# Editing a nanobody against a Trk potassium transport subunit

The target is the NAD-binding subunit of a Trk potassium transport system from Streptomyces echinatus, or possibly one domain of it. The site is a largely helical surface that mixes hydrophobic and polar side chains.

Target sequence: MSAPYLIGNAASEQVLRRAGITYARGLVCAVDSDAENVYITLIAHSLNPSLAIVSRASEAASAERLTHAGASSVVSPYITSGRRMALLAVRPHVVDFLEFTRAGSSDVRIEEIRFDADSRLVGRPLRQACGGALPLLIRRADGALEPNPDPETAVQAGDTMIVFGDPGALRPIEDD

Starting nanobody: EVQLVESGGGLVQAGGSLRLSCVASGIIIRDSFMAWYRQPPGNERDWVATILDDLEVEADSVKGRFTVSRDNAKNTLYLQMNSLEPEDTATYYCWDHQNKIWGQGTLVTVSS

In silico complex, binder last:
């Protein structure tokens, strides 16, 4: 699994094919031009409909076009920066906490765990499935989001769970 | 029930032209992501052209010869194929991205 994602300024079908787009699992479209990112997204998705595409948008109208062109996620540097500055002004310690969990300076992490039908944890209440880890959010298979889920809620196949904990708390869930 | 029905295929001599149609029913294709793919005999399905809103993109192999277009009033996607070559022989499929639906295909045979 040497190249699951591609990053680059790929403006042509030929460049994308040489980079292996037809068997890639993901693409990051991060060139400066919104129009070019739409173009790349549209071609890449046409060549590989299963591709997970994260695209950059400078403007809100471009974000909508990128989603329609097949982007899985759209990132806006200016909107993200403005939201972060607002959070620092109002909730500085929330920002500190998020940075603490991302940097390599602590053992605690926020992790994403996917449960498939083979998981031994499916059908168990969260209080039993998570042990010492704290479940923050469940995304159900149908896309429903359940923040701060009830500890009695059962884990279902197709769930993706956002959990917080140290390695000892997380390893049993990750190893499942 | 969502359906895509391709038509307009047939036998044509090299250098000729054909226009394929894909009529959509059960969905409105106005401004949506639609595409044409083709499967040459014994080969994998390959991308031909894509349209989203007014943005039209054709694969390098057909650039300058094929044009994708859409008639919103008729809920129909078109593929204009000019300067046909024997290598263009394939079954052509219409694709709707939103519903993940393929049409049944229409065969184009280009004789030399």
């Amino acid at each position: 699994m040497s190249a699951p994602y591609l990053i680059g300024n790929a403006a042509s079908e030929q460049v994308l094919r040489r980079a292996g787009i037809t068997y890639a699992r993901g693409l990051v479209c991060a060139v400066d031009s919104d129009a070019e990112n739409v173009y790349i997204t549209l071609i890449a998705h046409s060549l590989n409909p299963s591709l997970a595409i994260v695209s950059r948008a400078s403007e809100a109208a471009s974000a909508e076009r990128l989603t329609h062109a097949g982007a899985s996620s759209v990132v806006s540097p200016y909107i993200t920066s403005g939201r972060r500055m607002a959070l620092l002004a109002v909730r500085p310690h929330v920002v500190d906490f998020l940075e603490f969990t991302r940097a390599g300076s602590s053992d605690v992490r926020i992790e994403e765990i996917r449960f498939d039908a083979d998981s031994r944890l499916v059908g168990r209440p969260l209080r039993q499935a998570c042990g010492g880890a704290l479940p923050l959010l469940i995304r159900r298979a149908d896309g429903a989001l359940e923040p701060n889920p009830d500890p009695e809620t059962a884990v279902q196949a197709g769930d993706t769970m956002i959990v917080f904990g140290d390695p000892g708390a997380l390893r049993p869930i990750e190893d499942d | 029930e969502v359906q895509l029905v391709e038509s307009g295929g047939g036998l044509v001599q090299a250098g000729g032209s054909l226009r394929l149609s894909c009529v959509a029913s059960g969905i409105i294709i106005r401004d949506s992501f639609m595409a044409w793919y083709r499967q040459p005999p014994g080969n994998e399905r390959d991308w031909v052209a894509t349209i989203l809103d007014d943005l039209e993109v054709e694969a390098d192999s057909v650039k300058g010869r094929f044009t994708v277009s859409r008639d919103n009033a008729k809920n129909t996607l078109y593929l204009q194929m000019n300067s046909l070559e024997p290598e263009d022989t394939a079954t052509y499929y219409c694709w709707d991205h939103q519903n993940k639906i393929w049409g049944q295909g229409t065969l184009v045979t280009v004789s030399s």

Residues are numbered sequentially along each chain, not by an antibody scheme. All structures and outcomes here are computed and have not been checked by experiment. Every edit is in the nanobody, and each mutant is built on and compared with the best design so far.

## Leu52Ile

What happens when Leu52 in CDR2, which rests against the target's Leu42, His68 and Ala69, becomes isoleucine? The mutant ranks worse, and its placement on the target is uncertain. Branching nearer the backbone may fit this patch less well.

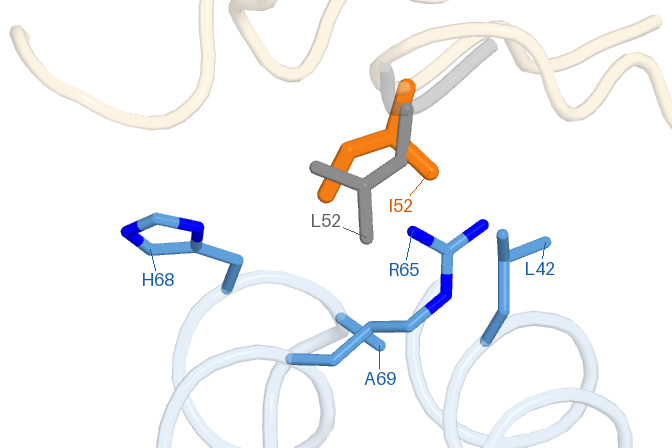
Leu52Ile, with the old side chain gray, the new one orange, and target Leu42, Arg65, His68 and Ala69 blue. These views use one predicted model apiece and draw its polar contacts as dashes; a bond that most other predictions lack is treated as absent in the text.

## Asp54Phe

How does phenylalanine fare in place of CDR2's Asp54, which only grazes the target's Arg65? It is predicted to impair binding. No reliable pose emerges, and so faint an original contact does not explain the loss.

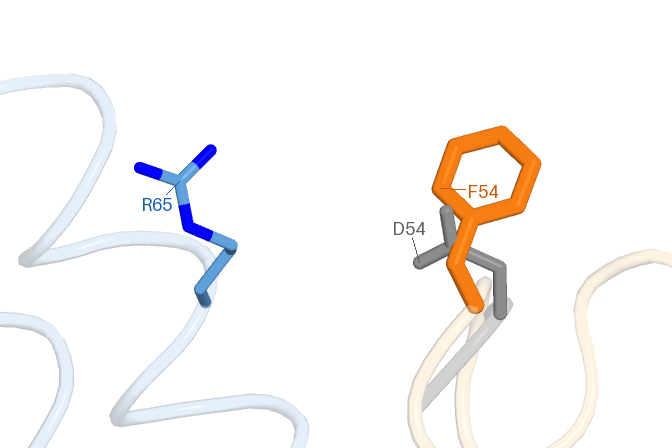
Asp54Phe beside target Arg65.

## Leu52Arg and Leu55Trp

What if two CDR2 leucines, both touching the target's Leu42, become arginine and tryptophan? This mutant is predicted to bind more weakly and lacks a clear pose. Arginine may resist burial near the target's positive Arg65, but neither edit is isolated.

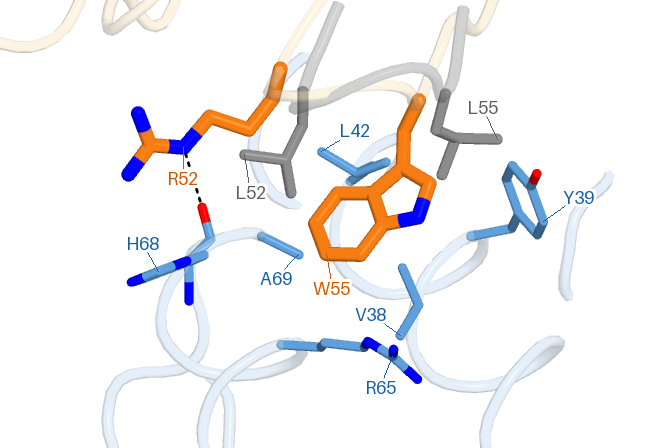
Leu52Arg and Leu55Trp near target Tyr39, Leu42 and Arg65.

## Thr50Gly, Leu52Val and Val57Thr

In CDR2, Thr50 touches the target's Leu42 and hydrogen-bonds to its Ser46, while Val57 lies against its Tyr39 and Ile43. What follows from changing both along with Leu52? The mutant ranks far worse, with no dependable placement. Smaller or more polar side chains probably cover the hydrophobic surface poorly.

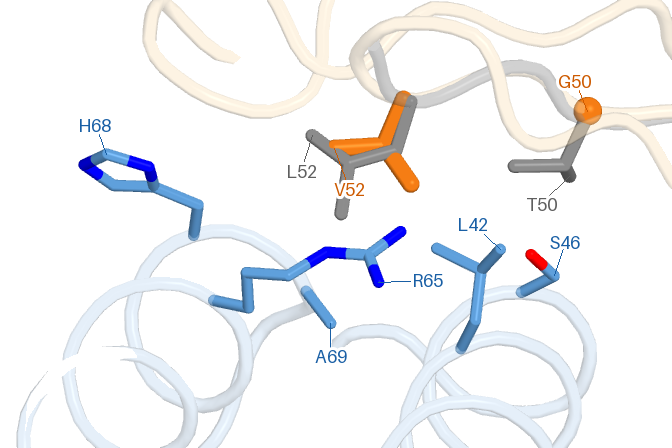
Thr50Gly and Leu52Val, overlaid on the earlier pose, near target Leu42, Ser46 and His68.

## Thr50Ile, Asp54Asn and Ala59Val

How does the design respond when Thr50 loses its hydroxyl, Asp54 loses its charge, and Ala59, which brushes the target's Glu13, grows? Binding is predicted to be greatly impaired, and the pose is unresolved. Isoleucine cannot hydrogen-bond to the target's Ser46, which may contribute.

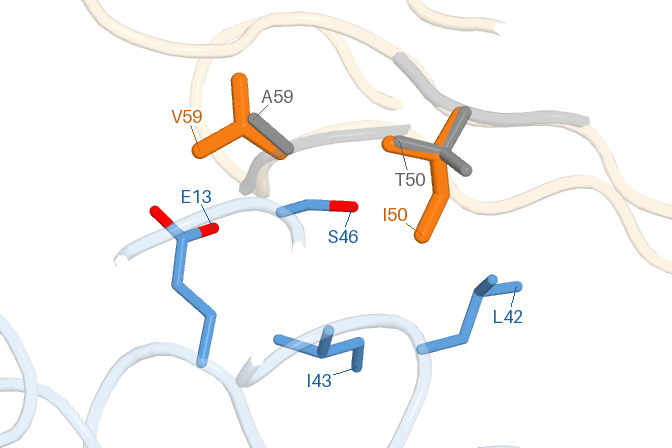
Thr50Ile and Ala59Val, overlaid on the earlier pose, near target Glu13, Leu42 and Ser46.

## Leu52Phe and Asp53Ala

What comes of enlarging Leu52 while removing the salt bridge from neighboring Asp53 to the target's Arg65? The mutant ranks about the same and is not kept. Phe52 touches the same residues as leucine, Ala53 makes no lasting contact, and the nanobody's Trp47 and Leu55 lose some packing. Gains and losses may cancel, or both edits may matter little.

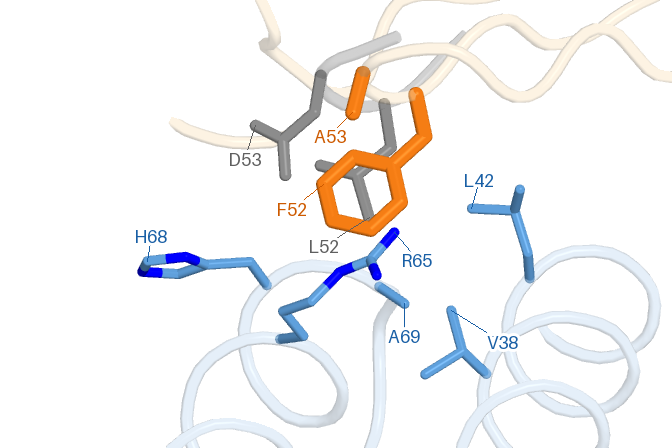
Leu52Phe and Asp53Ala near target Leu42, Arg65 and His68.

## Thr50Asn, Leu52Tyr and Val57Trp

What if Thr50, Leu52 and Val57, which cover the surface around the target's Leu42 and Ile43, all grow? The mutant is predicted to bind much more weakly. It cannot be placed with confidence, so crowding is only a plausible explanation.

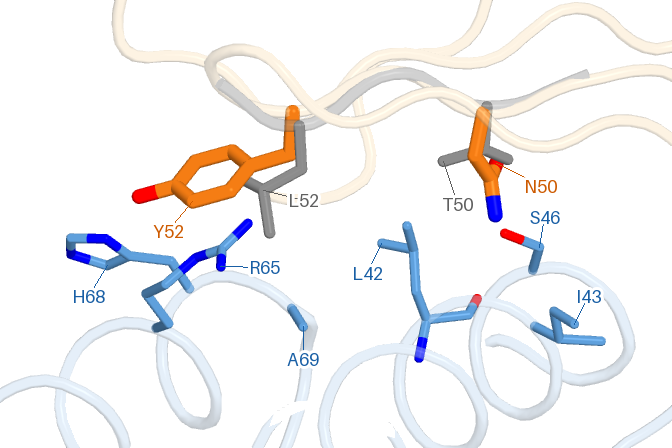
Thr50Asn and Leu52Tyr, overlaid on the earlier pose, near target Leu42, Ser46 and His68.

## Leu52Met, Leu55Lys and Val57Ala

How do a flexible, a charged and a small side chain serve where Leu52, Leu55 and Val57 meet the target's Tyr39, Leu42 and Ile43? Together they rank far worse, leaving the pose in doubt. Weaker hydrophobic packing is a likely cause.

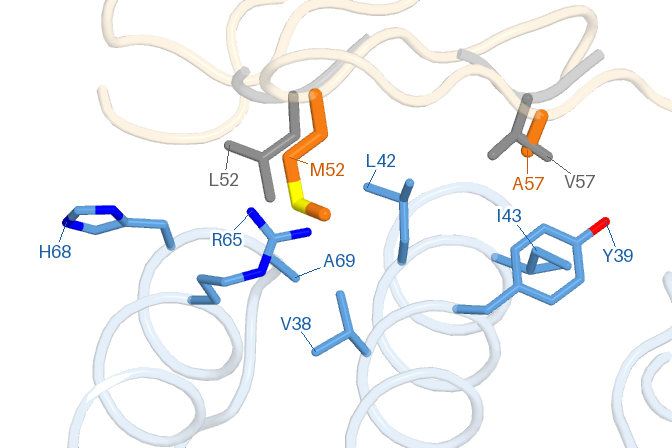
Leu52Met and Val57Ala near target Tyr39, Leu42 and Ile43.

## Phe33Tyr and Asp53Glu

Phe33 in CDR1 sits against the target's Leu42, His45 and Ala69, and Asp53 pairs with its Arg65. What do an added hydroxyl and a longer acid do? They are predicted to improve binding, and this mutant becomes the best design so far.

Tyr33 retains the packing and adds hydrogen bonds to the target's His45 and Ser46, although the nanobody's His97 loses its own bond to His45. Glu53 keeps the salt bridge and also packs against Arg65. Either edit could account for the gain.

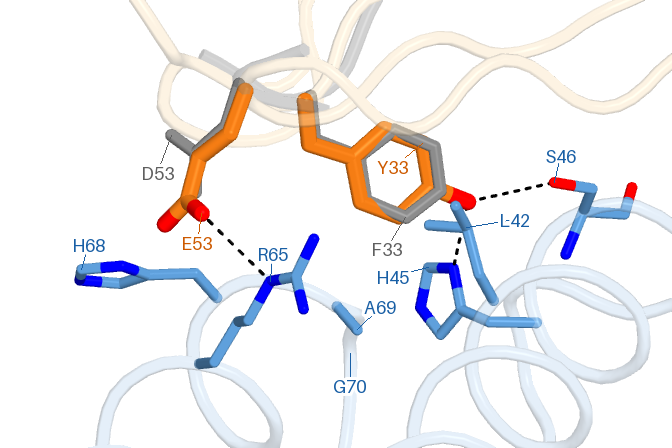
Phe33Tyr and Asp53Glu near target His45, Ser46 and Arg65.

## Leu55Trp

What does tryptophan alone do at Leu55, which now touches the target's Tyr39 and Leu42? The mutant ranks worse. Its ring meets the target's Ala35, Val38 and Arg65 instead, and giving up the original hydrophobic partners probably costs more than this returns.

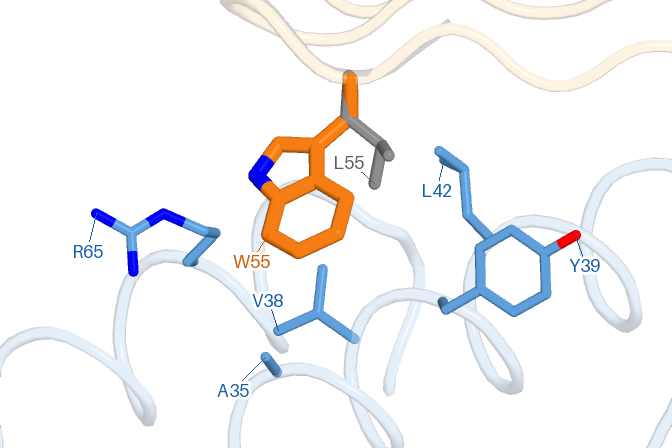
Leu55Trp among target Ala35, Val38, Tyr39, Leu42 and Arg65.

## His97Tyr

How does tyrosine fare at His97 in CDR3, which leans on the target's His45? Predicted binding is far weaker, with no trustworthy pose. The larger ring may not fit, or histidine's ring nitrogens may be needed.

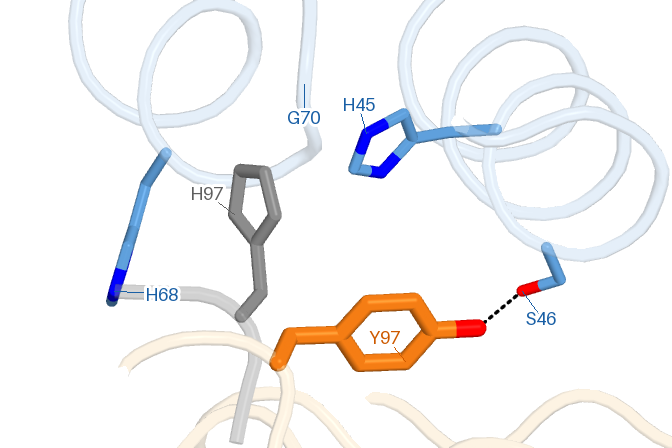
His97Tyr near target His45, Ser46 and His68.

## Tyr33Ala, Leu52Phe and Lys100Arg

Tyr33 bonds to the target's His45 and Ser46, Leu52 covers its Leu42, His68 and Ala69, and CDR3's Lys100 has no stable partner. What happens when all three change? The mutant is predicted to bind more tightly, and its edits are carried forward.

Ala33 makes only glancing contact, while Phe52 extends its reach to the target's Val38 and Arg65, and Arg100 hydrogen-bonds to the backbone of its Pro49. The nanobody's Asp31 gains a backbone hydrogen bond to target His68, and framework Tyr37 packs against target Ser46 and Pro49. Removing the ring at 33 may let neighboring residues settle closer, but no single edit can be credited.

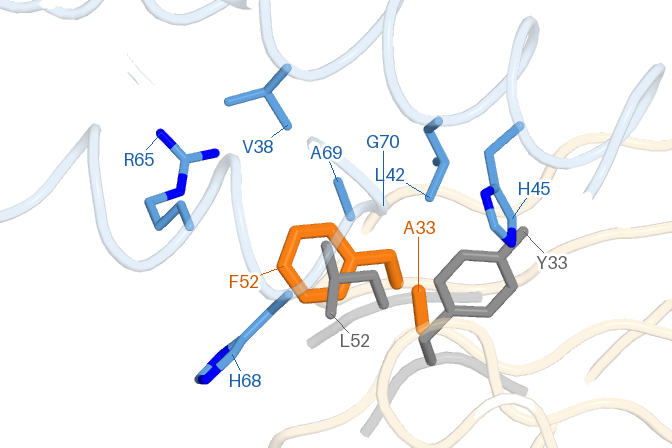
Tyr33Ala and Leu52Phe near target Val38, Leu42, His45 and His68.

## Glu53Pro, Trp95Gln and His97Ile

Glu53 pairs with the target's Arg65, and CDR3's Trp95 bonds to its His45 and touches its Pro49. His97 now packs around target Leu42 and His45, bonding to Ser46 and the Ala69 backbone. What does replacing all three do? The mutant ranks far worse and has no convincing pose. Lost polar bonds, lost aromatic packing and a proline-strained CDR2 could each contribute.

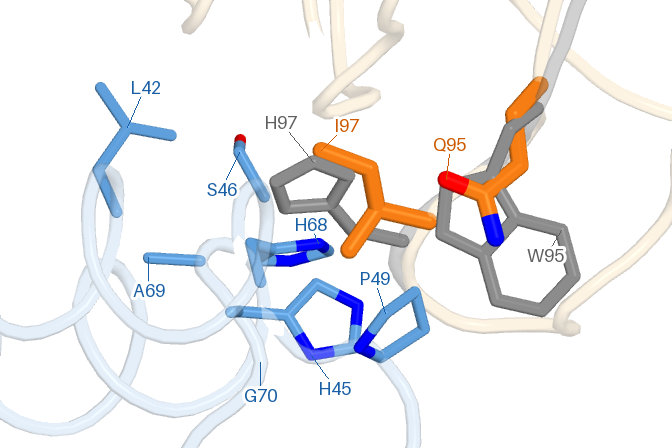
Trp95Gln and His97Ile near target His45, Ser46, Pro49 and Ala69.

## Leu55Trp alongside Ala33, Phe52 and Arg100

What does tryptophan do in this background, where Leu55 touches only the target's Leu42? It is predicted to improve binding and is kept. The ring holds on to Leu42 and adds target Val38 and Tyr39, though Glu53 loses its packing against Arg65. Earlier, the same edit abandoned Tyr39 and Leu42, so its value seems to depend on how its surroundings position it.

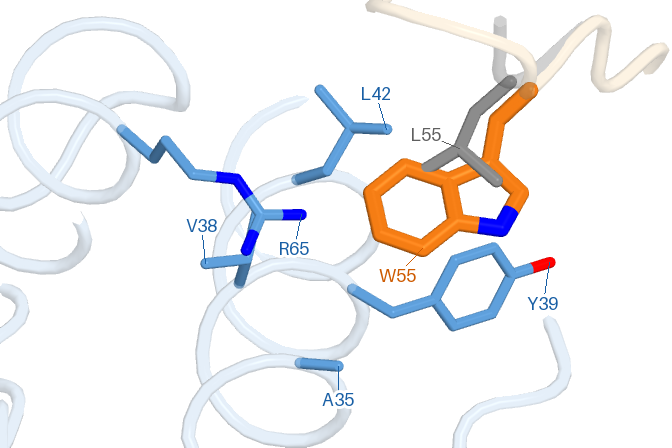
Leu55Trp near target Val38, Tyr39 and Leu42.

## Trp55Val

What if Trp55, spanning the target's Val38, Tyr39 and Leu42, shrinks to valine? The mutant ranks worse and is set aside. Val55 reaches only Tyr39, probably because it is too short. Ala33 gains a backbone bond to target His68, but Arg100 loses its bond to target Pro49.

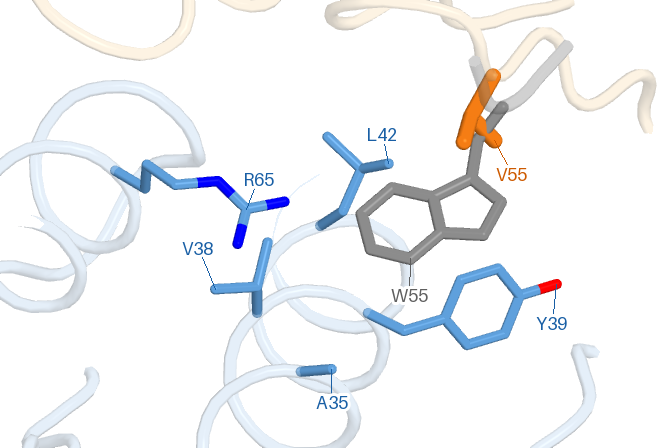
Trp55Val near target Val38, Tyr39 and Leu42.

## What the target wants

The best design overall carries Phe33Ala, Leu52Phe, Asp53Glu, Leu55Trp and Lys100Arg. It ranks far better than the start, and its modelled interface is confident.

Final nanobody: EVQLVESGGGLVQAGGSLRLSCVASGIIIRDSAMAWYRQPPGNERDWVATIFEDWEVEADSVKGRFTVSRDNAKNTLYLQMNSLEPEDTATYYCWDHQNRIWGQGTLVTVSS

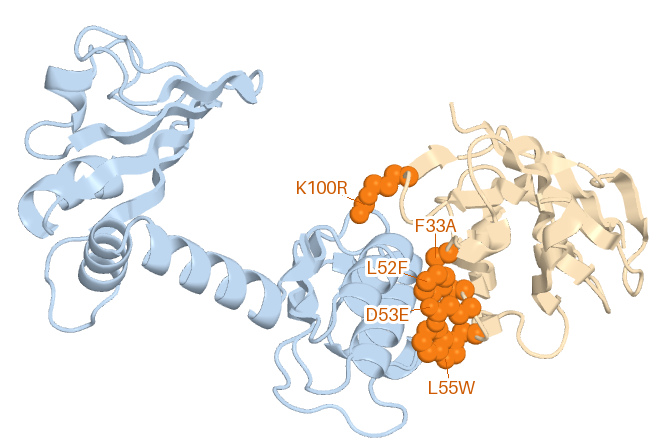
The final complex, with the target pale blue, the nanobody pale orange and the changed side chains as orange spheres.

The predictions favor hydrophobic cover over the target's Val38, Tyr39, Leu42 and Ile43, supplied by Phe52, Trp55 and Val57, with framework Trp47 packing nearby. The aromatics at 52 and 55 pay off in a design that also has a small residue at 33 and arginine at 100.

Around this patch, the favored design places polar partners: Thr50 and His97 for the target's Ser46, Trp95 for its His45, Gln98 for its His68, and Arg100 for its Pro49 and Gly70 backbone. Glu53 pairs with the target's Arg65, though an acid there may not be essential.

The predictions argue against isoleucine at 52, phenylalanine at 54, valine at 55 and tyrosine at 97. Mutants that put positive charge on the hydrophobic patch, or replace Thr50 or Val57, also rank worse, although those edits only appear in combination.